# Substitutions in a nanobody against a mycobacterial VOC family protein

The nanobody covered a mostly helical surface on its target, a VOC family protein from Mycobacteriaceae. One helix presented positively charged arginines beside a hydrophobic patch, while a second helical stretch and nearby loops completed the site. All structures and binding effects described here were computed, and none was measured in an experiment.

Target sequence: MPPLTVLELYVSDLERSRRFYTCLGLTFTREQYGDRPVHYATLVDGDIILRLLPAGEGPPTRTRLGFALTSPGAVAETVGATRYSVKDRRGMLLTALDPDGNVVELTSLTDFERDFGRSASPDA

Starting nanobody: QVQLVETGGGLVQPGGSLKLSCAASGSTFIFSLMGWYRQAPGKQRELVATMTSLGVIDSEDSVKGRFTISRDNAKNTVYLQMNSLKPEDTAVYYCNAFRKGVGIDDYWGQGTQVTVSS

Backbone model:
Amino acid sequence: MPPLTVLELYVSDLERSRRFYTCLGLTFTREQYGDRPVHYATLVDGDIILRLLPAGEGPPTRTRLGFALTSPGAVAETVGATRYSVKDRRGMLLTALDPDGNVVELTSLTDFERDFGRSASPDA
Amino acid sequence: QVQLVETGGGLVQPGGSLKLSCAASGSTFIFSLMGWYRQAPGKQRELVATMTSLGVIDSEDSVKGRFTISRDNAKNTVYLQMNSLKPEDTAVYYCNAFRKGVGIDDYWGQGTQVTVSS
């Protein structure tokens, strides 16, 4: 099974997006390759590079992301997550909007492992 | 709504130390991402350090090892311990509280001046 190695988000406000994703427990490093714009990078689950890049004149990324967290409730309070009851699952689906309107799902590690049979690594 | 008041700035010699405090009033301090930013004259405001509600710290490389952010949720206060201060640390330091909710996501204090000079 090929692993996902890199995900990049083009964002309208680099610092605001860094603050949002930091709320999930991620920590960022400032990077710049040659003459390209400055961006931020972090490792998710120790293996996946998440980059935040300025969209500039172009449209920001529009997508949906999911994170399995140790303490999604506290994070949900910080990011203004909405709780939804999912009929075919135990527990609640928590979703938030990032600064550009991407939907970000928050689940507990326990619920994620029960529903998908996979052990998530803790954030480093 | 949240109000933030910074204290602890001042004049200090190179190599000296200062501890900044930011007292938050209003609801829900314990759920906010708390942080310190700084702005030198003629420059853009830059990140110094943030701390999540769960204690995860994100900080700028240039201050790692010298500056330490901490928070005391019982006092609704976030701190920045600044050691080994250099002239390039001279700036107005701003407290930030980030919480995505109704209306405004970011709250900023008025700032406190830190001057590092011989």
């Amino acid at each position: 099974m090929p692993p996902l190695t890199v995900l990049e988000l083009y964002v309208s406000d680099l610092e605001r997006s860094r603050r949002f994703y930091t709320c999930l427990g991620l920590t960022f490093t400032r990077e710049q390759y040659g003459d390209r714009p400055v961006h931020y990078a972090t490792l998710v689950d120790g293996d996946i590079i998440l980059r935040l890049l300025p969209a500039g004149e172009g449209p920001p990324t529009r997508t949906r992301l999911g994170f399995a967290l140790t303490s999604p409730g506290a994070v949900a309070e910080t990011v203004g997550a909405t709780r939804y009851s999912v009929k075919d699952r135990r527990g609640m689906l928590l979703t938030a909007l990032d600064p550009d309107g991407n939907v970000v799902e928050l689940t507990s590690l326990t619920d994620f492992e029960r529903d998908f049979g996979r052990s998530a690594s803790p954030d480093a | 709504q949240v109000q933030l008041v910074e204290t602890g700035g001042g004049l200090v010699q190179p190599g000296g130390s200062l501890k900044l405090s930011c007292a938050a009033s209003g609801s829900t301090f314990i759920f906010s991402l708390m942080g310190w930013y700084r702005q030198a004259p003629g420059k853009q405001r830059e990140l110094v350090a943030t701390m999540t509600s769960l204690g995860v710290i994100d900080s700028e490389d240039s201050v790692k090892g010298r500056f330490t952010i901490s928070r005391d949720n019982a006092k609704n206060t976030v701190y920045l311990q600044m050691n080994s201060l250099k002239p390039e640390d001279t700036a107005v330091y701003y407290c930030n509280a980030f919480r995505k909710g109704v209306g405004i996501d970011d709250y900023w204090g008025q700032g406190t001046q830190v001057t590092v000079s011989s």

Numbering runs sequentially along each chain and follows no antibody scheme. In the starting model, binder Asp58, Asp105 and Asp106 paired with the target's arginines, and binder Phe98 lay against target Arg19, Phe20 and Cys23. Each step was made on the best design so far.

## Step 1: I57Y and D105E

Binder Ile57 in CDR2 grazed target Thr27, and Asp105 in CDR3 formed a salt bridge with target Arg16. Incorporating I57Y and D105E was predicted to boost affinity, and both were carried forward.

Tyr57 still only grazed Thr27, and Glu105 made no lasting contact. Elsewhere, binder Tyr37 gained a hydrogen bond to target Arg18, binder Lys100 gained one to the backbone of target Leu97, and binder Asn96 settled against target Arg19. Binder Asp58 lost its salt bridge to Arg18. The benefit may have come from this rearrangement, since the substituted residues' own contacts did not explain it.

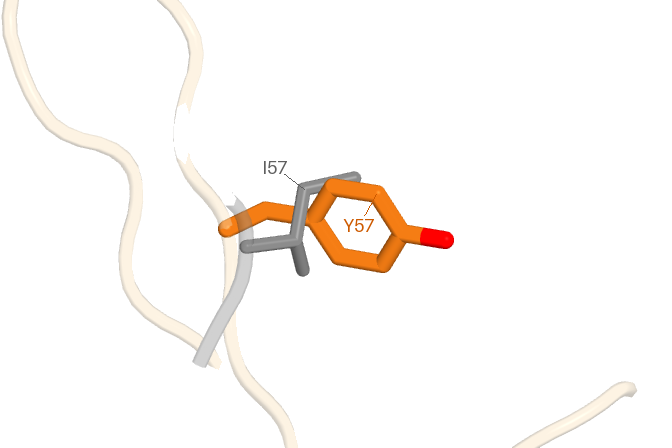
The I57Y site, with the old side chain gray and the new one orange; target residues, blue in close-ups, are too distant to appear here. The close-ups each come from a single predicted structure, whose polar contacts are dashed; the text counts only contacts that most of the models share.

## Step 2: S32W, L33K, N96W and F98W

In the binder's CDR1, Ser32 hydrogen-bonded to the backbone of target Thr78, and Leu33 rested on target Arg19 and Thr22. Binder Asn96 and Phe98 also touched Arg19. Against the target, the variant with S32W, L33K, N96W and F98W performed far worse in the prediction than the best design so far and was dropped.

No reliable binding mode emerged. The tryptophans may have crowded the interface, and the lysine may have been repelled by Arg19.

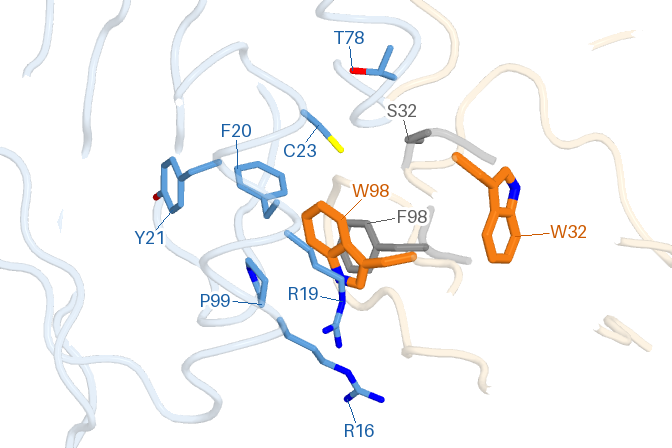
F98W and S32W overlaid on the earlier design's pose, near target Arg19, Phe20, Cys23 and Thr78.

## Step 3: Y57I and F98L

Binder Tyr57 brushed target Thr27, while binder Phe98 covered target Arg19, Phe20 and Cys23. Adding Y57I and F98L was expected to make binding much weaker, so neither was kept.

The variant could not be placed with confidence. Because Y57I merely restored the starting residue, F98L was the likelier cause: leucine is hydrophobic but lacks the ring's broad, flat face.

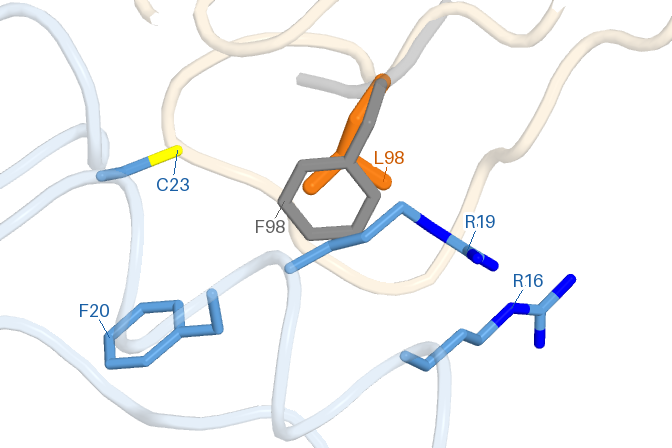
F98L overlaid on the earlier pose, with target Arg16, Arg19, Phe20 and Cys23.

## Step 4: D58W and N96A

Binder Asp58 touched target Thr27 and hydrogen-bonded to the backbone of target Phe28, and binder Asn96 leaned on target Arg19. On a quick computational pass, D58W with N96A seemed to hurt binding badly, and the pair was discarded.

The new contacts were uncertain. Tryptophan cannot accept a backbone hydrogen bond as aspartate does, and alanine offers Arg19 little surface, so either could have contributed.

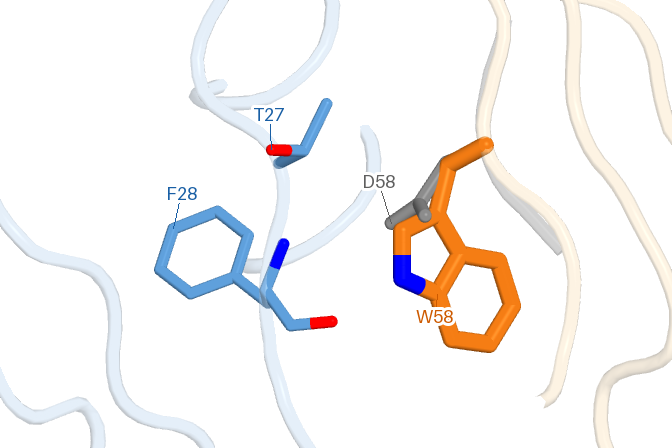
D58W overlaid on the earlier pose, with target Thr27 and Phe28.

## Step 5: L54F and F98Y

Binder Leu54 sat on target Ala74, Val75 and Thr78, and binder Phe98 on the patch around target Phe20. In the model, L54F and F98Y appeared to leave the nanobody far worse at binding the target, and they were set aside.

No clear pose was found. Both substitutions enlarged a side chain already in contact, and tyrosine added a hydroxyl that may have been costly to bury.

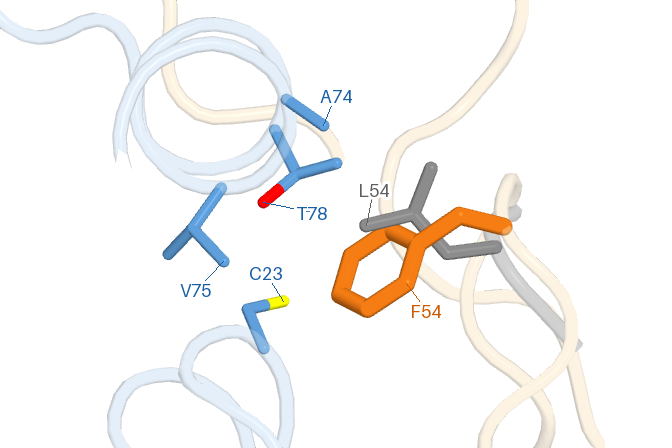
L54F with target Cys23, Ala74, Val75 and Thr78.

## Step 6: L33Y and Y57H

Binder Leu33 contacted target Arg19 and Thr22, whereas binder Tyr57 scarcely reached target Thr27. Incorporating L33Y and Y57H was predicted to reduce affinity sharply, leaving the best design so far unchanged.

The complex was too uncertain to interpret. Position 33 had been closer to the target, so a poor fit of tyrosine against the helix was plausible.

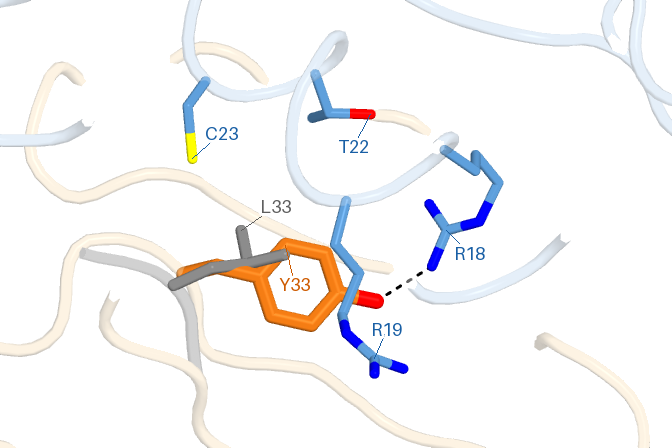
L33Y with target Arg18, Arg19, Thr22 and Cys23.

## Step 7: Y57F and N96P

Binder Tyr57 lay at the rim by target Thr27, and binder Asn96 met target Arg19. The variant carrying Y57F and N96P performed far worse in modeling than the best design so far and was not retained.

Its placement was unresolved. Proline restricts the backbone and removes an amide hydrogen, which may have distorted the base of CDR3.

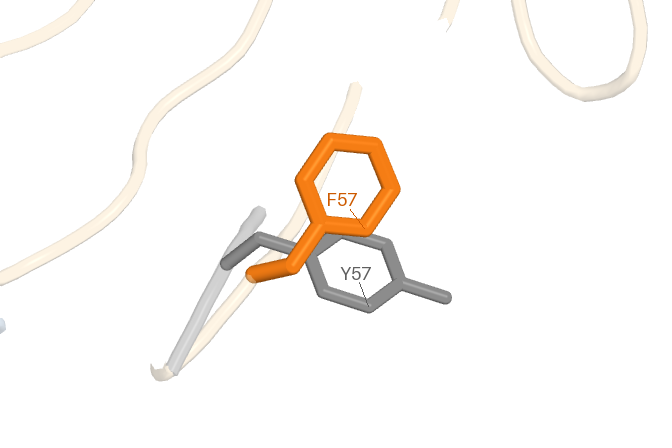
Y57F overlaid on the earlier pose, with no target residue near enough to draw.

## Step 8: Y57Q and D106W

Binder Asp106 formed salt bridges with target Arg16 and Arg19, while binder Tyr57 only skimmed target Thr27. Adding Y57Q and D106W was expected to weaken binding greatly, and both were dropped.

No dependable pose resulted. Replacing a carboxylate with a large neutral ring probably deprived the arginines of a charge partner, although D106W was not tested alone.

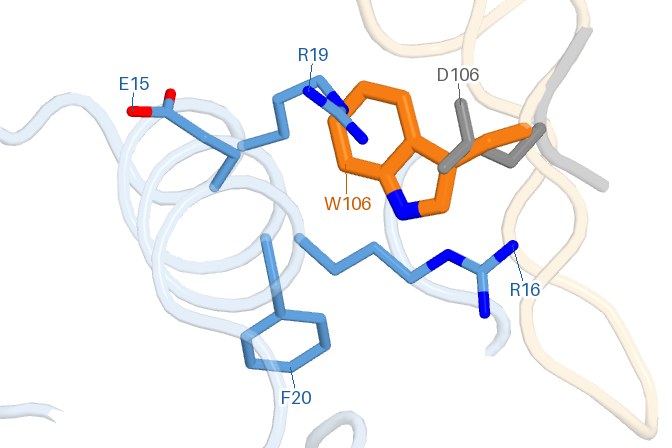
D106W overlaid on the earlier pose, with target Glu15, Arg16, Arg19 and Phe20.

## Step 9: L33S and T52S

Binder Leu33 and Thr52 both pressed against target Thr22, with Leu33 also reaching target Arg19. In the calculation, L33S with T52S seemed to hurt binding severely, and the pair was not kept.

New contacts could not be assigned. Both serines removed carbon from the interface, possibly leaving the helix poorly covered.

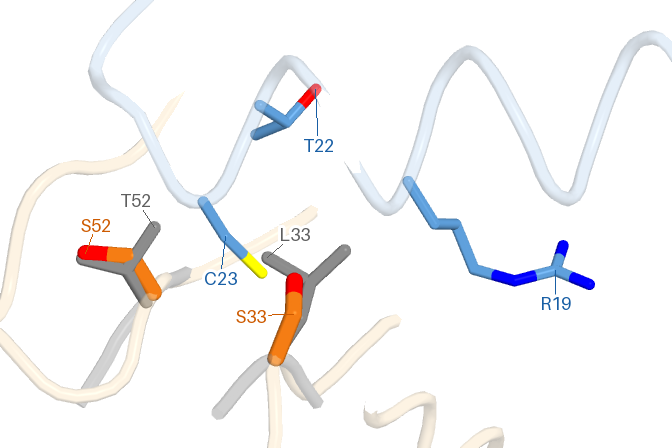
L33S and T52S overlaid on the earlier pose, with target Arg19, Thr22 and Cys23.

## Step 10: T50Y and L54F

Binder Thr50 lightly touched target Arg18 and Thr22, and binder Leu54 lay on target Ala74, Val75 and Thr78. As modeled, T50Y and L54F appeared to leave the nanobody much worse at binding, so they were discarded.

The binding mode was undefined. L54F had now appeared in two unfavorable variants, suggesting limited room for a ring, though tyrosine at position 50 could also have clashed.

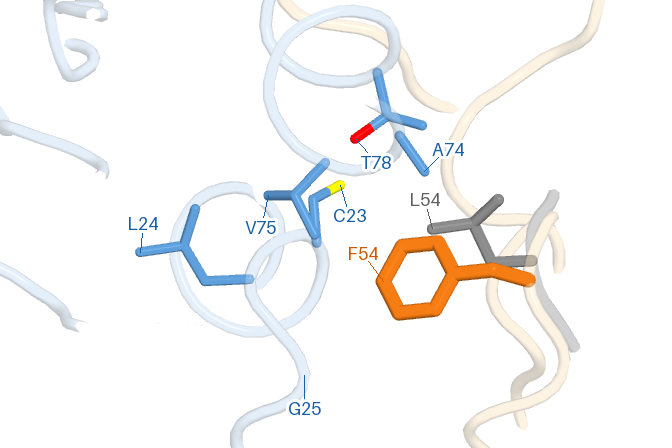
L54F with target Cys23, Leu24, Gly25, Ala74, Val75 and Thr78.

## Step 11: L33D and T52L

Binder Leu33 rested on target Arg19 and shared target Thr22 with binder Thr52. Incorporating L33D and T52L was predicted to cause a large loss of affinity, and neither went forward.

No trustworthy complex emerged. Although aspartate complements arginine's charge, position 33 may have needed leucine's nonpolar shape more. The larger residue at position 52 could also have interfered.

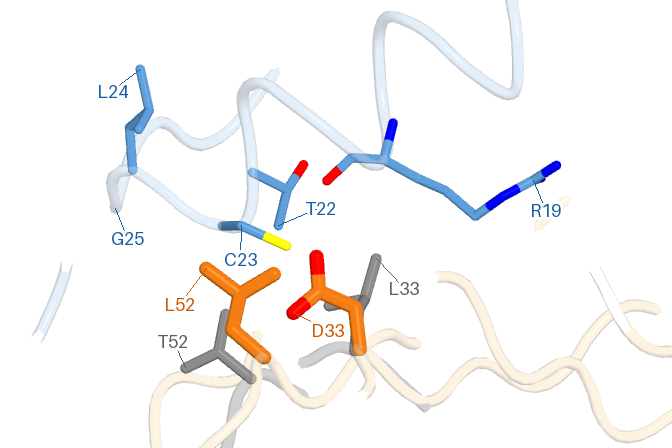
L33D and T52L overlaid on the earlier pose, near target Arg19, Thr22 and Cys23.

## Step 12: T50S, Y57M, F98I and I104L

Binder Thr50 and Tyr57 made only glancing contacts. Binder Phe98 covered the patch at target Phe20, and binder Ile104 touched target Arg16 and Pro99. The variant with T50S, Y57M, F98I and I104L was computed to perform far worse than the best design so far and was rejected.

Its pose was unreliable. The substitutions largely preserved polarity, so altered shape was a likely problem, but no single position could be blamed.

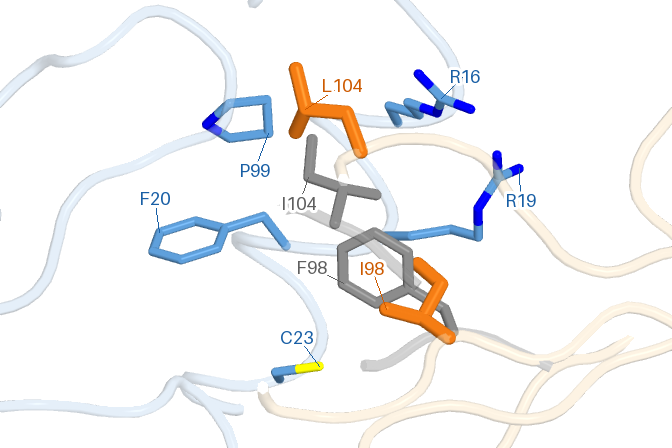
I104L and F98I overlaid on the earlier pose, near target Arg16, Arg19, Phe20 and Pro99.

## Step 13: N96L and F98I

Binder Asn96 and Phe98 both met target Arg19, with the ring extending to target Phe20 and Cys23. Adding N96L and F98I was expected to make binding far weaker, and the pair was set aside.

The interface could not be resolved. Loss of the ring fitted the earlier results at position 98, although this step did not separate the two substitutions.

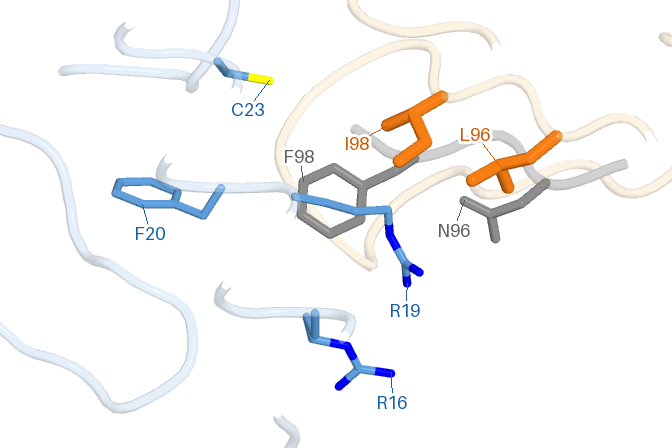
F98I and N96L with target Arg16, Arg19, Phe20 and Cys23.

## Step 14: S32V, Y57F, F98Y and D106N

Binder Ser32 hydrogen-bonded to target Thr78, Tyr57 brushed target Thr27, Phe98 lay by target Phe20, and Asp106 paired with target Arg16 and Arg19. In the prediction, S32V, Y57F, F98Y and D106N together seemed to hurt binding greatly, and none was kept.

No convincing pose was obtained. Losing the serine hydroxyl and aspartate charge may have undermined the polar contacts, and the new tyrosine may have fitted poorly.

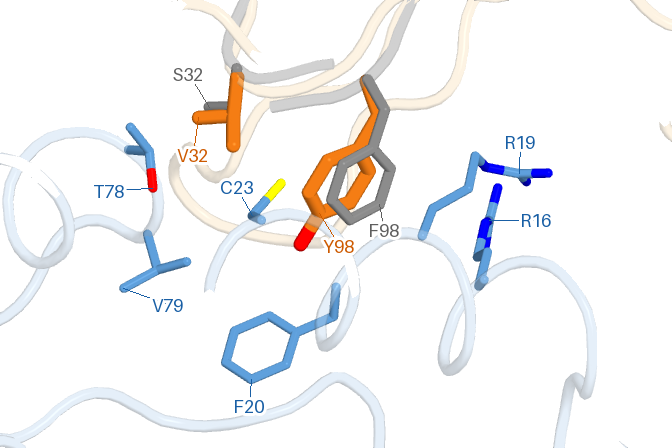
F98Y and S32V overlaid on the earlier pose, near target Arg19, Phe20, Cys23 and Thr78.

## Step 15: V56N and F98V

Binder Val56 lay against target Gly25, and binder Phe98 against target Arg19, Phe20 and Cys23. In the model, V56N and F98V appeared to leave the nanobody far worse at binding, and both were dropped.

The contacts remained uncertain. Valine was probably too short to span the ring's patch, though asparagine at position 56 may have added a penalty.

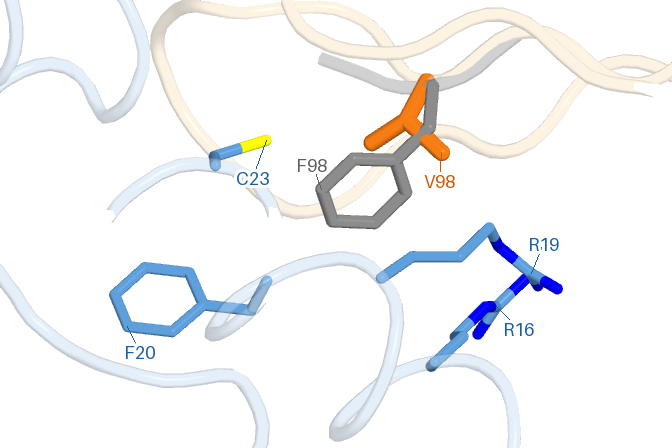
F98V overlaid on the earlier pose, with target Arg16, Arg19, Phe20 and Cys23.

## Step 16: Y57I and N96L

Binder Tyr57 grazed target Thr27, and binder Asn96 touched target Arg19. Incorporating Y57I and N96L was predicted to boost affinity, and this variant became the best design so far.

Ile57 remained marginal, and Leu96 lay against Arg19. Binder Leu33 gained contact with target Cys23, and binder Tyr37 traded its hydrogen bond to target Arg18 for one to target Glu15. Binder Phe98 lost contact with target Arg19 and Phe20. Leucine may have suited the nonpolar stem of Arg19, although its effect was not isolated. The result also pointed to F98I as the likelier problem in step 13.

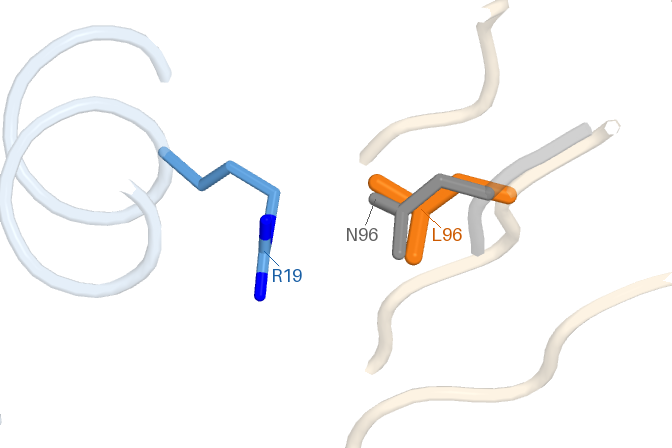
N96L with target Arg19.

## Step 17: I30T, V56T, K100I and G103T

Binder Ile30 and Gly103 had no persistent target contacts. Binder Val56 touched target Gly25, and binder Lys100 lay on target Val79 and Gly80. The variant with I30T, V56T, K100I and G103T performed better in the prediction than the best design so far and replaced it.

Ile100 contacted target Phe20, Cys23 and Val79, and Thr56 reached target Thr22 as well as Gly25. Thr30 and Thr103 made no stable contact. Binder Ser53 gained a hydrogen bond to target Thr78 as binder Leu54 lost touch with that residue. Binder Phe98 regained target Arg19, and target Arg18 recovered its hydrogen bond with binder Tyr37 but lost a salt bridge with binder Glu60. Fuller coverage of the hydrophobic patch by Ile100 was a plausible reason, but the substitutions were only assessed together.

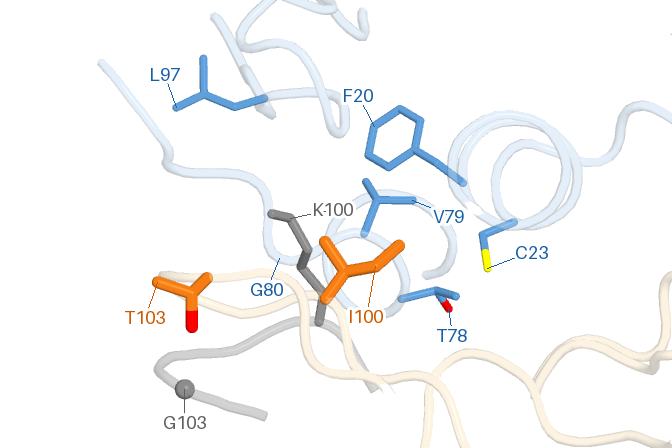
K100I and G103T near target Phe20, Cys23, Thr78, Val79 and Gly80.

## The design with I30T, V56T, N96L, K100I, G103T and D105E

Step 17 gave the best design overall. It was predicted to bind far better than the starting nanobody, and its interface was modeled with confidence.

Final nanobody: QVQLVETGGGLVQPGGSLKLSCAASGSTFTFSLMGWYRQAPGKQRELVATMTSLGTIDSEDSVKGRFTISRDNAKNTVYLQMNSLKPEDTAVYYCLAFRIGVTIEDYWGQGTQVTVSS

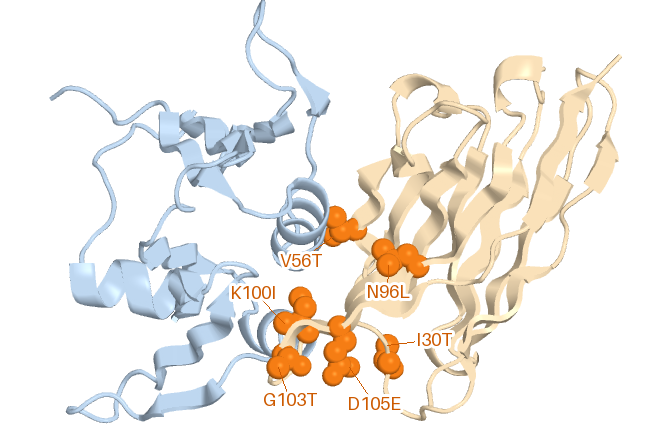
The whole final complex, with the target pale blue, the binder pale orange and side chains that differ from the start as orange spheres.

The predictions favored acidic and hydrogen-bonding partners for the target's arginines. Binder Asp106 paired with target Arg16 and Arg19, and binder Asp58 with target Arg18, supported by binder Tyr37 and Thr50. Small hydroxyl side chains, binder Ser32 and Ser53, suited target Thr78.

They also favored closely fitted nonpolar side chains: binder Leu33, Leu96, Phe98 and Ile100 over the surface formed by target Arg19, Phe20, Cys23 and Val79, binder Leu54 on target Ala74 and Val75, and binder Ile104 by target Arg16 and Pro99. Threonines at binder positions 52 and 56 covered target Thr22.

Every variant that replaced binder Phe98 or Leu33 was predicted to be far worse, as were those that removed the charge at position 58 or 106 or put phenylalanine at position 54. Those substitutions always came with others, but the predictions favored avoiding them and exploring moderately sized aliphatic residues beside the phenylalanine, at positions 96 and 100.